# Reviewing antibody mutations against a bacterial glutaredoxin

The antibody Fv covered a mostly helical surface of a bacterial glutaredoxin, where aspartates and arginines lay among leucines, along with an adjoining stretch of strand. All structures and binding outcomes described here were computed, and none was measured.

Target: MTPKIEVYTTKTCPYCVRAKALLKSRSIAFQEITIDPNDDLQWDALERRSGMQTVPQIFVDGKILGGYTDLADLDARDRLESLKAG

Starting design: VH: QVQLVESGGGVVRPGRSLRLSCAASGFTLNNFYMNWVRQAPGKGLEWVAYILPNVDLKYYRDSVKGRFTISRDDSKNTLYLQMNSLRTEDTAVYYCAREPTLSYLDEDSEYALSVWGLGTTVTVSS VL: DIVMTQSPLSLSVTPGEPASISCRSSQSLVRSDDKSLLDWYLQKPGHSPQLLIYLASNRASGVPDRFSGSGSGTEYTLKISRVEAEDVGVYYCMQNLKTPLTFGQGTKLEIK

Computed backbone of the complex, before any changes:
Amino acid sequence: MTPKIEVYTTKTCPYCVRAKALLKSRSIAFQEITIDPNDDLQWDALERRSGMQTVPQIFVDGKILGGYTDLADLDARDRLESLKAG
Amino acid sequence: QVQLVESGGGVVRPGRSLRLSCAASGFTLNNFYMNWVRQAPGKGLEWVAYILPNVDLKYYRDSVKGRFTISRDDSKNTLYLQMNSLRTEDTAVYYCAREPTLSYLDEDSEYALSVWGLGTTVTVSS
Amino acid sequence: DIVMTQSPLSLSVTPGEPASISCRSSQSLVRSDDKSLLDWYLQKPGHSPQLLIYLASNRASGVPDRFSGSGSGTEYTLKISRVEAEDVGVYYCMQNLKTPLTFGQGTKLEIK
């Protein structure tokens, strides 16, 4: 089964751009969820879920993988292969 | 005090199963890459498997793929290695080892297998 | 798989003399940020492995400054400036750039 990948972003977010580009370059399908940077309720809910206060936030099957640096570390070590669509 | 303690090793015949446990204390196991590394008698170190922090993504060396399953139980802060269809070449001391991620990398973080357990011995013989 | 080759496989050193261990990889271990994902471990007799050097040249916590790591690309070296009796054991290099993670064969260091 291909895991479900969700990427939480904001509209003005350079690391979010890099994270999406990285996932696309590895043919990893994902759903982008854009949040309003001024909506404290959305931020609080996201932080309770992930423990993170920044974007991007990348989830695998509903569990937090991390942000851009976590994704880049996994990619650099060839550890993203199980995320790829078949 | 950061510590890893393996258990569950033993002597079994080929084709049987064992489950190894690696109990973690002093840190939250789920925040780290967790690895199993083994060492056959008189031989070098051989990586077996790892599991990613937070998510259920795993990788195995080819010789154990389909027979071994790495997993963790966050409520018990414990890593497992389920070893099925054991072969004589699986005879080894099995270590668990902690590996930090970039998210936890700081001046004190060692970007390597920086914490090792004491090892547990698995002997597969007919 | 990245093959890691150590030399020598055995080393006998007079206390106070230097020692050098080589590790060669079958492909570059340099990541896009120019870090080399090459570690060195020491396994003392009867003990678990312990980290000595990570990212080719960084000493782990508590490791004496007589240990140093160097190298890039496919060639790496662990040096001990003055060997002491407590340095006895088997030294392993390991690459952590590509899955599967792979170790060198080990270098046994003994005191003359």

Numbering runs sequentially along each chain, and residues without a heavy-chain or light-chain label belong to the target. Each round started from the best design so far and was compared with it.

## Round 1: light-chain L97W

Light-chain L97, in CDR-L3, only grazed A76, R77 and D78. With tryptophan there, the design came out ahead in the prediction, and the mutation was kept. The indole lay against R77 and D78, suggesting that its broad face covered surface that leucine hardly reached.

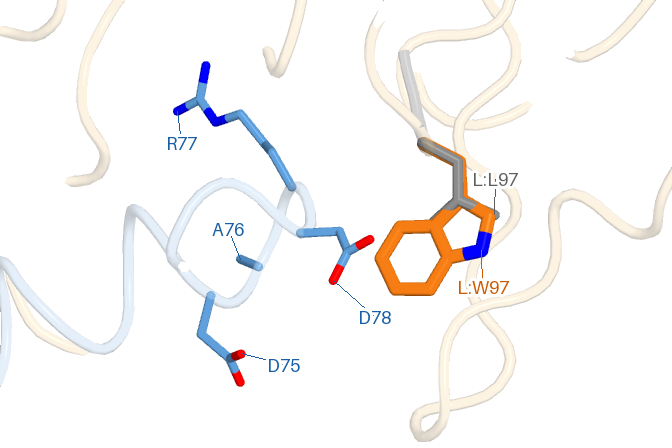
Light-chain L97W near D75, A76, R77 and D78, with the old binder laid onto the new pose, the old side chain gray, the new one orange and target residues blue. Only one of the repeated predictions is pictured each time, with dashes for its possible hydrogen bonds; the text follows the consensus of the predictions, so the two can differ.

## Round 2: heavy-chain Y50E/T101S, light-chain T99W

Heavy-chain Y50 (CDR-H2) rested against R79, heavy-chain T101 (CDR-H3) brushed D73 and R77, and light-chain T99 (CDR-L3) just reached R79. Predicted binding was greatly reduced. No reliable pose emerged; losing the aromatic ring beside R79 may have mattered, but the mutations could not be separated.

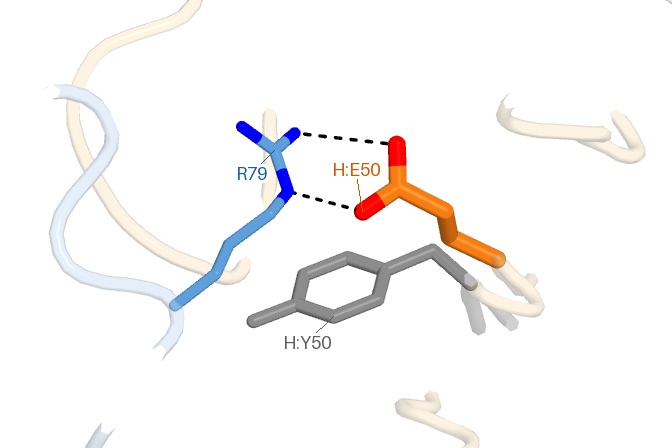
Heavy-chain Y50E beside R79.

## Round 3: heavy-chain V55E/L102I/Y104Q

Heavy-chain V55 (CDR-H2) nestled against V60, K63 and L65. In CDR-H3, heavy-chain L102 touched D73 and hydrogen-bonded to it through its own backbone, while heavy-chain Y104 met T69. The variant scored far below the best design so far and could not be placed with confidence. Putting a charge against the nonpolar V60 and L65 was one possible cause.

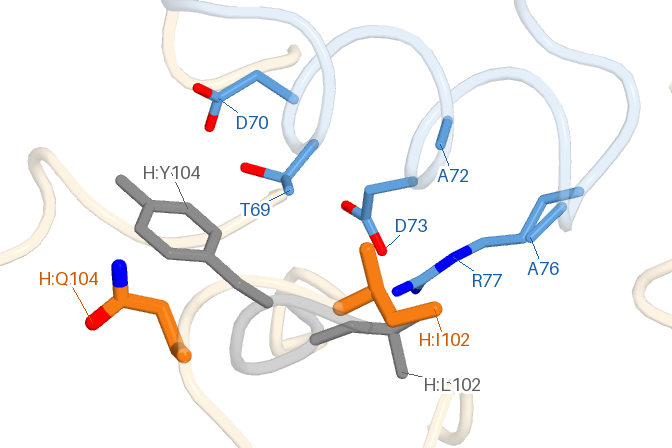
Heavy-chain L102I/Y104Q laid onto the earlier pose, near T69, D70, D73 and R77.

## Round 4: light-chain T99D

Light-chain T99 had only glancing contact with R79. The predicted effect of aspartate was negative. It too scarcely reached R79, so it may have paid the cost of shedding water without a salt bridge in return.

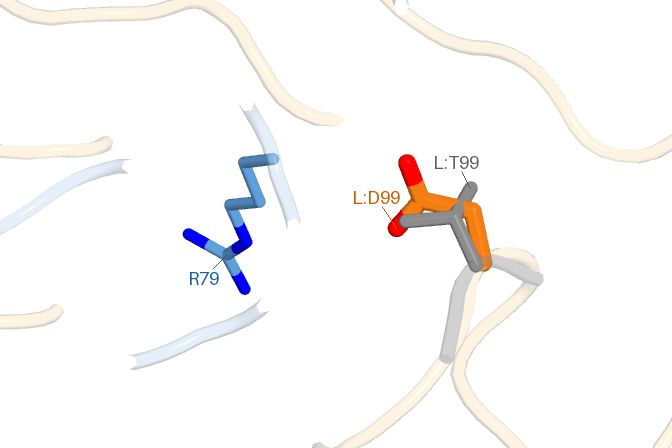
Light-chain T99D beside R79.

## Round 5: heavy-chain T101M/Y104R, light-chain T99D

Heavy-chain T101 skimmed D73 and R77, heavy-chain Y104 leaned on T69, and light-chain T99 grazed R79. Predicted binding was improved, and all three mutations were carried forward.

The pose shifted. Heavy-chain M101 settled against D70, heavy-chain R104 formed a salt bridge with that aspartate, and light-chain D99 now bridged to R79. Heavy-chain Y33 and Y50 gained hydrogen bonds to R79, although the former left D73, L74 and R77. Better charge pairing probably helped, but this round could not assign credit to any one mutation.

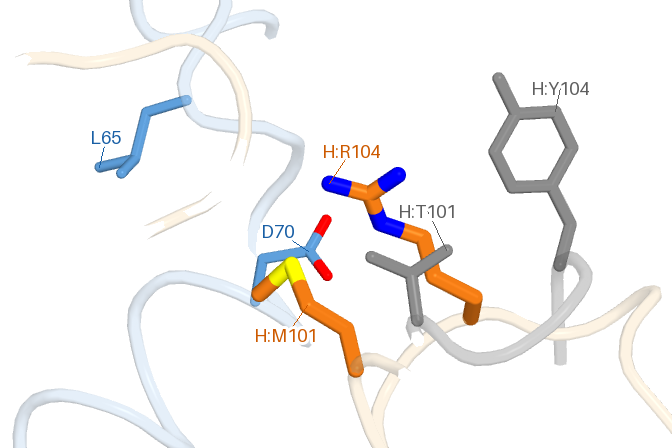
Heavy-chain T101M/Y104R near L65 and D70, with the old binder laid onto the new pose.

## Round 6: heavy-chain Y59D, light-chain K98Y/D99M

Heavy-chain Y59 (CDR-H2) hydrogen-bonded to the R79 backbone. In CDR-L3, light-chain K98 bonded to the A76 backbone and paired with D78, while light-chain D99 paired with R79. This combination came out far behind in the prediction. Heavy-chain D59 made no lasting contact, and the light-chain replacements still touched D78 and R79 but could not form salt bridges. The combined loss of polar interactions was the likely cost.

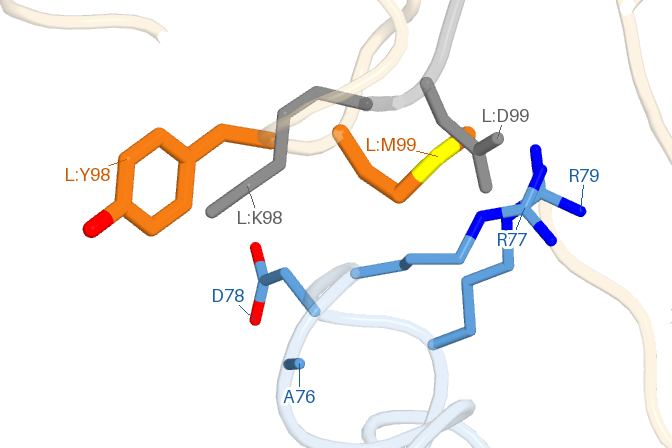
Light-chain K98Y/D99M with A76, R77, D78 and R79.

## Round 7: heavy-chain L57W, light-chain R31K/K98M

Heavy-chain L57 (CDR-H2) lay against L83, while light-chain R31 (CDR-L1) and light-chain K98 formed salt bridges with D73 and D78, respectively. The predicted effect was strongly negative. With no dependable pose to inspect, crowding near L83 and disrupted charge pairing remained only possibilities.

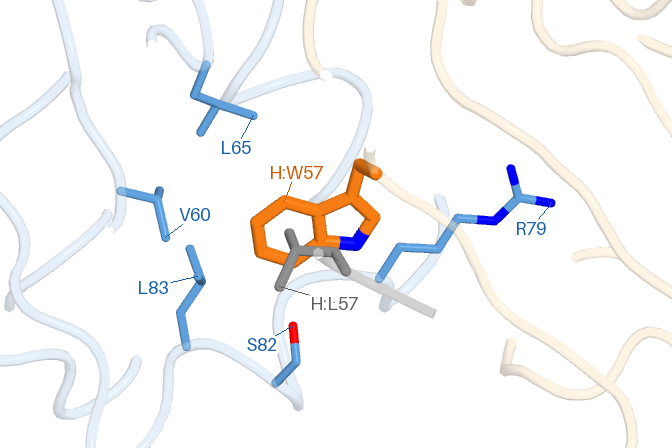
Heavy-chain L57W among V60, L65, R79, S82 and L83.

## Round 8: heavy-chain A112G

Heavy-chain A112, in CDR-H3, had no consistent contact with the target. The glycine variant scored above the best design so far and replaced it. Glycine made no steady contact either, but heavy-chain Y111 gained a hydrogen bond to R77 and heavy-chain R104 packed against D70. Extra backbone freedom may have let the loop settle.

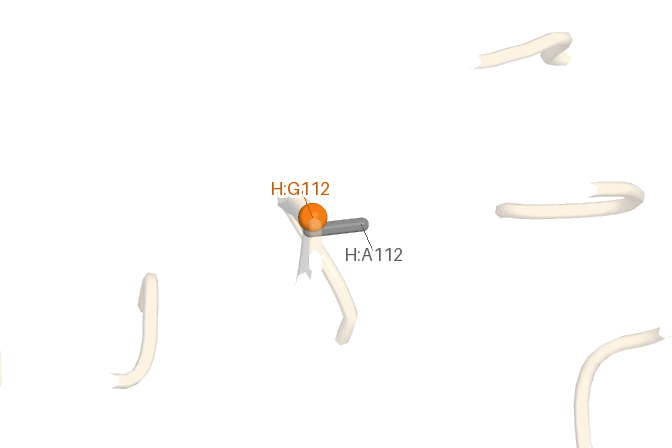
Heavy-chain A112G, with no target residue near enough to draw.

## Round 9: heavy-chain Y33F

Heavy-chain Y33, in CDR-H1, hydrogen-bonded to R79. Removing its hydroxyl reduced predicted binding. Phenylalanine merely brushed L74 and R79, suggesting that the ring alone could not replace the polar contact.

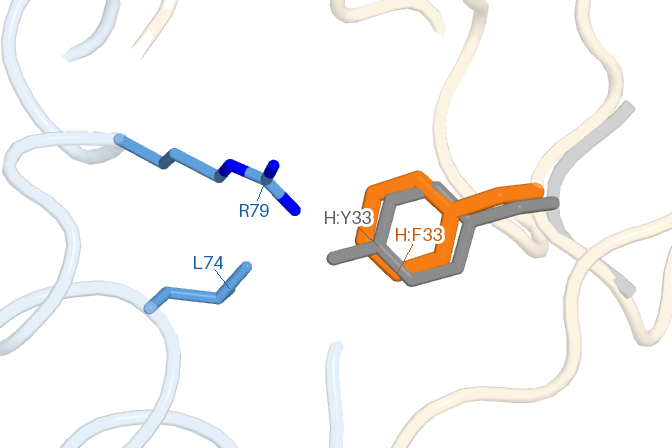
Heavy-chain Y33F near L74 and R79.

## Round 10: heavy-chain R104S

Heavy-chain R104 paired with D70 and hydrogen-bonded to the L65 backbone. Serine came out far behind in the prediction. It made no sustained contact, probably because it lacked both the reach and the charge, and heavy-chain M101 also lost its packing against L74.

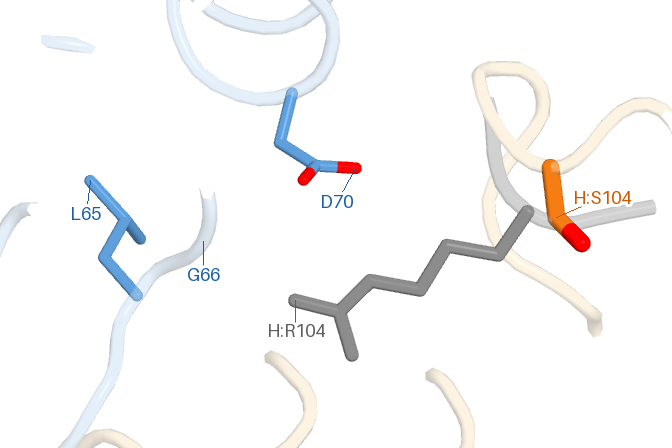
Heavy-chain R104S with L65, G66 and D70.

## Round 11: heavy-chain L52W/L57M, light-chain N96S

In CDR-H2, heavy-chain L52 and L57 touched L74 and L83, respectively. Light-chain N96 (CDR-L3) hydrogen-bonded to R79 and, through its backbone, to R77. The variant scored below the best design so far.

The tryptophan spread across L65, L74, R79 and L83, and the methionine reached P3, V60, S82 and L83, but the serine lost the R79 bond. That loss, or strain from the added bulk, may have outweighed the wider coverage.

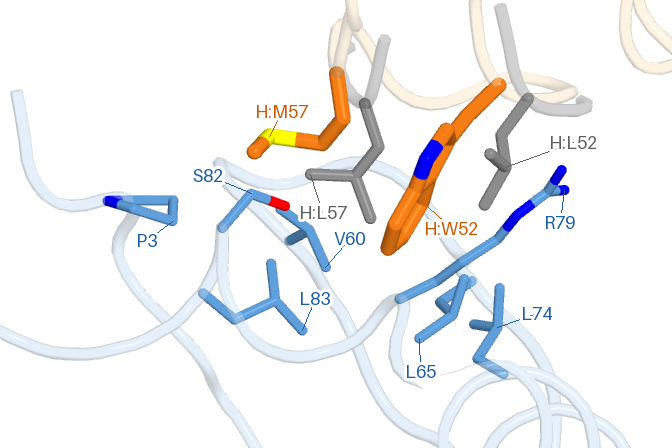
Heavy-chain L52W/L57M among P3, V60, L65, L74, R79, S82 and L83.

## Round 12: light-chain N96Y

Light-chain N96, bonded to R77 and R79, was now mutated alone. Predicted binding was sharply reduced. Tyrosine kept the backbone bond to R77 but, like serine, lost the one to R79, and heavy-chain Y111 also lost its bond to R77. Asparagine's size and polar tip seemed to suit this spot.

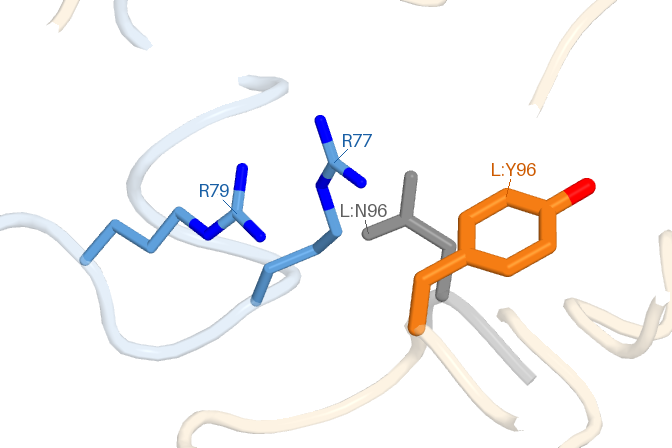
Light-chain N96Y beside R77 and R79.

## Round 13: light-chain W97N

Light-chain W97 now lay against A76 and R77. Asparagine left predicted binding about unchanged, and tryptophan stayed. The smaller residue hardly reached either partner, but heavy-chain E99 gained a salt bridge with R77 and light-chain N96 a hydrogen bond to it. These may have compensated, or the indole may have mattered less since the pose shifted.

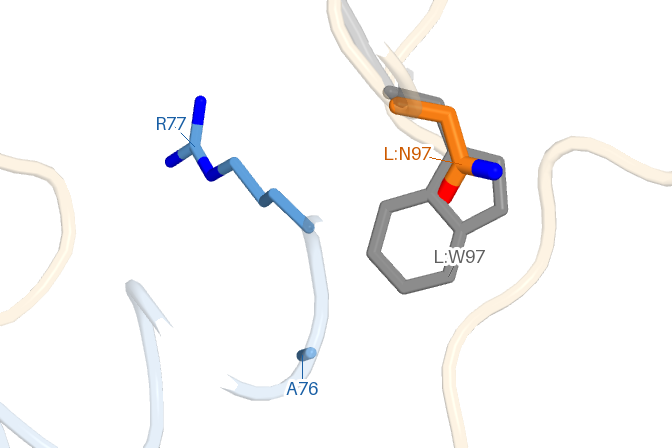
Light-chain W97N near A76 and R77.

## Round 14: light-chain D99T

Light-chain D99 packed against R79 and formed a salt bridge with it. Restoring threonine had a roughly neutral predicted effect, so aspartate remained. Threonine only grazed R77 and R79, while the backbone of light-chain N96 gained a bond to R79. The bridge therefore looked dispensable, pointing to the heavy-chain pair as the likelier source of the gain in round 5.

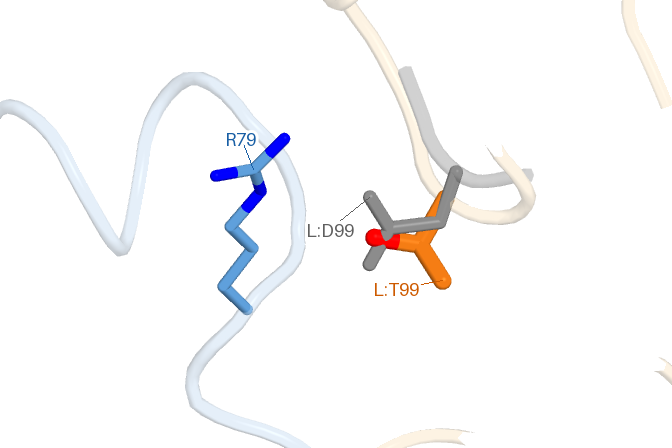
Light-chain D99T beside R79.

## Round 15: light-chain R31N

Light-chain R31 formed a salt bridge with D73 but also sat near the positive R77. With asparagine, the design scored far below the best design so far. The new residue touched A76 and bonded to its backbone, leaving D73. The bridge apparently outweighed any repulsion from R77, although contacts lost elsewhere may have contributed.

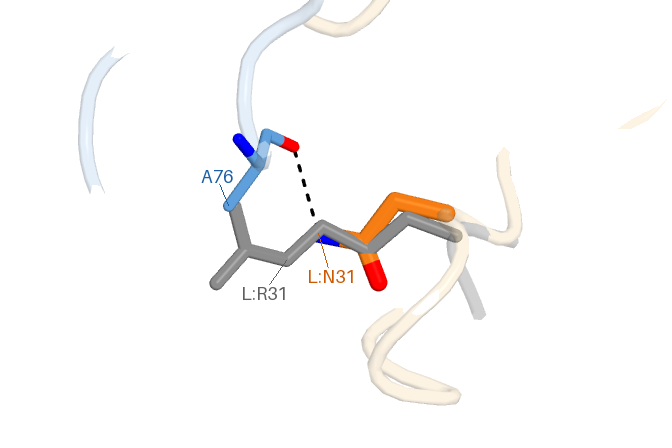
Light-chain R31N near A76, with the old binder laid onto the new pose.

## Round 16: heavy-chain R104N

Heavy-chain R104, which held D70 and the L65 backbone, was changed to asparagine. The predicted effect was strongly negative. Like serine, asparagine found no steady partner, supporting the inference that a short, neutral polar group could not stand in for arginine.

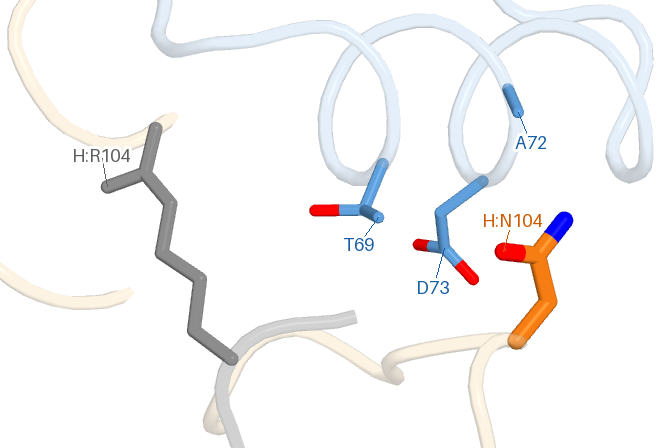
Heavy-chain R104N near T69, A72 and D73, with the old binder laid onto the new pose.

## Round 17: heavy-chain M101Y

Heavy-chain M101 rested on D70 and L74. Tyrosine came out behind in the prediction. It retained D70 but lost L74, perhaps because a rigid ring could not follow the flexible methionine toward the leucine.

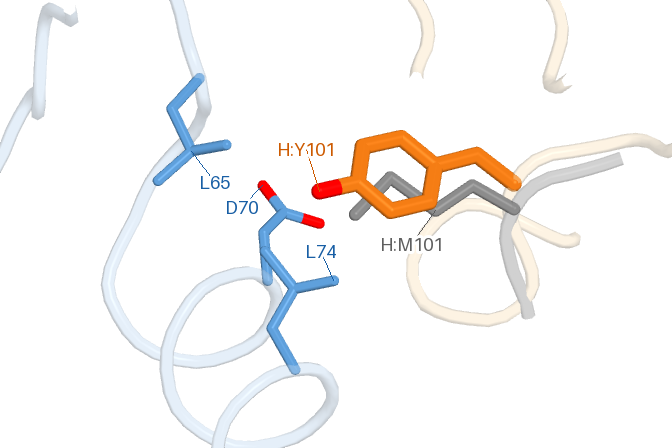
Heavy-chain M101Y with L65, D70 and L74.

## Round 18: heavy-chain S103D

Heavy-chain S103, in CDR-H3, touched D70 and hydrogen-bonded to it. Predicted binding was greatly reduced by aspartate. The new side chain lay against T69 instead, and heavy-chain M101 lost L74. The likely reason was that a hydrogen-bond donor had become a negative charge near D70 and D73.

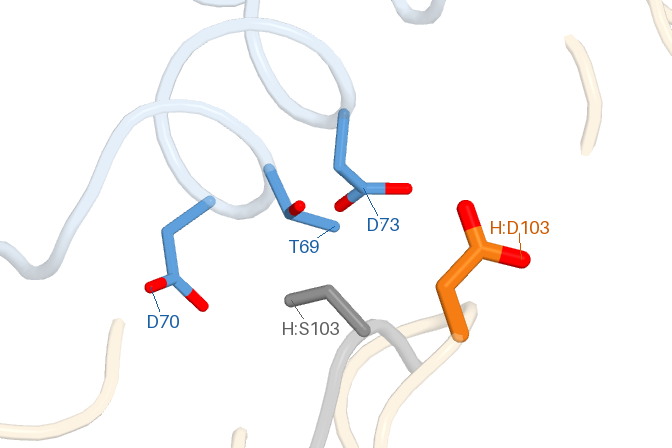
Heavy-chain S103D with T69, D70 and D73.

## Final design: heavy-chain T101M/Y104R/A112G, light-chain L97W/T99D

The design from round 8 was the best overall. It came out far ahead of the start in the prediction, with a confidently modelled interface.

Final design: VH: QVQLVESGGGVVRPGRSLRLSCAASGFTLNNFYMNWVRQAPGKGLEWVAYILPNVDLKYYRDSVKGRFTISRDDSKNTLYLQMNSLRTEDTAVYYCAREPMLSRLDEDSEYGLSVWGLGTTVTVSS VL: DIVMTQSPLSLSVTPGEPASISCRSSQSLVRSDDKSLLDWYLQKPGHSPQLLIYLASNRASGVPDRFSGSGSGTEYTLKISRVEAEDVGVYYCMQNWKDPLTFGQGTKLEIK

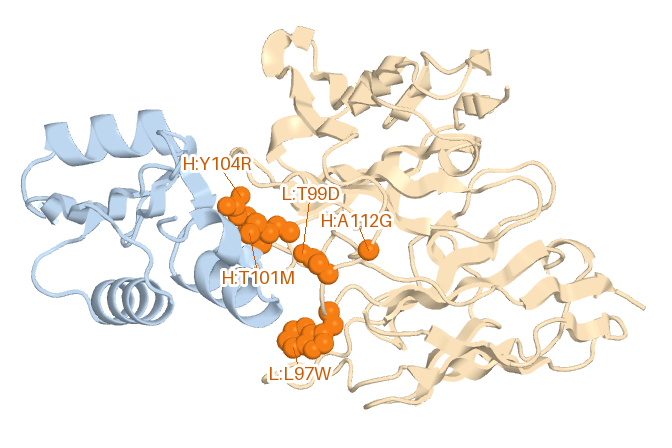
The whole final complex, with the target pale blue, the binder pale orange and side chains that differ from the start as orange spheres.

## What this target wants from a binder

At the acidic D70 and D73, the predictions favored long, positive side chains: heavy-chain R104 and light-chain R31. Nearby, they preferred a small hydrogen-bond donor at heavy-chain 103, flexible methionine over tyrosine at heavy-chain 101, and glycine at heavy-chain 112.

Around R79, they favored neutral hydrogen-bonding partners, notably heavy-chain Y33 and light-chain N96. Light-chain 97 and 99 were more forgiving in the final design, accepting asparagine and threonine, respectively. Heavy-chain Y50 on R79, light-chain K98 on D78 and the aliphatic heavy-chain L52, V55 and L57 on the nonpolar patch also looked worth preserving, though they were changed only in combinations.

The predictions disfavored an acid beside D70, short neutral replacements for either arginine, and added bulk at the expense of a hydrogen bond or salt bridge.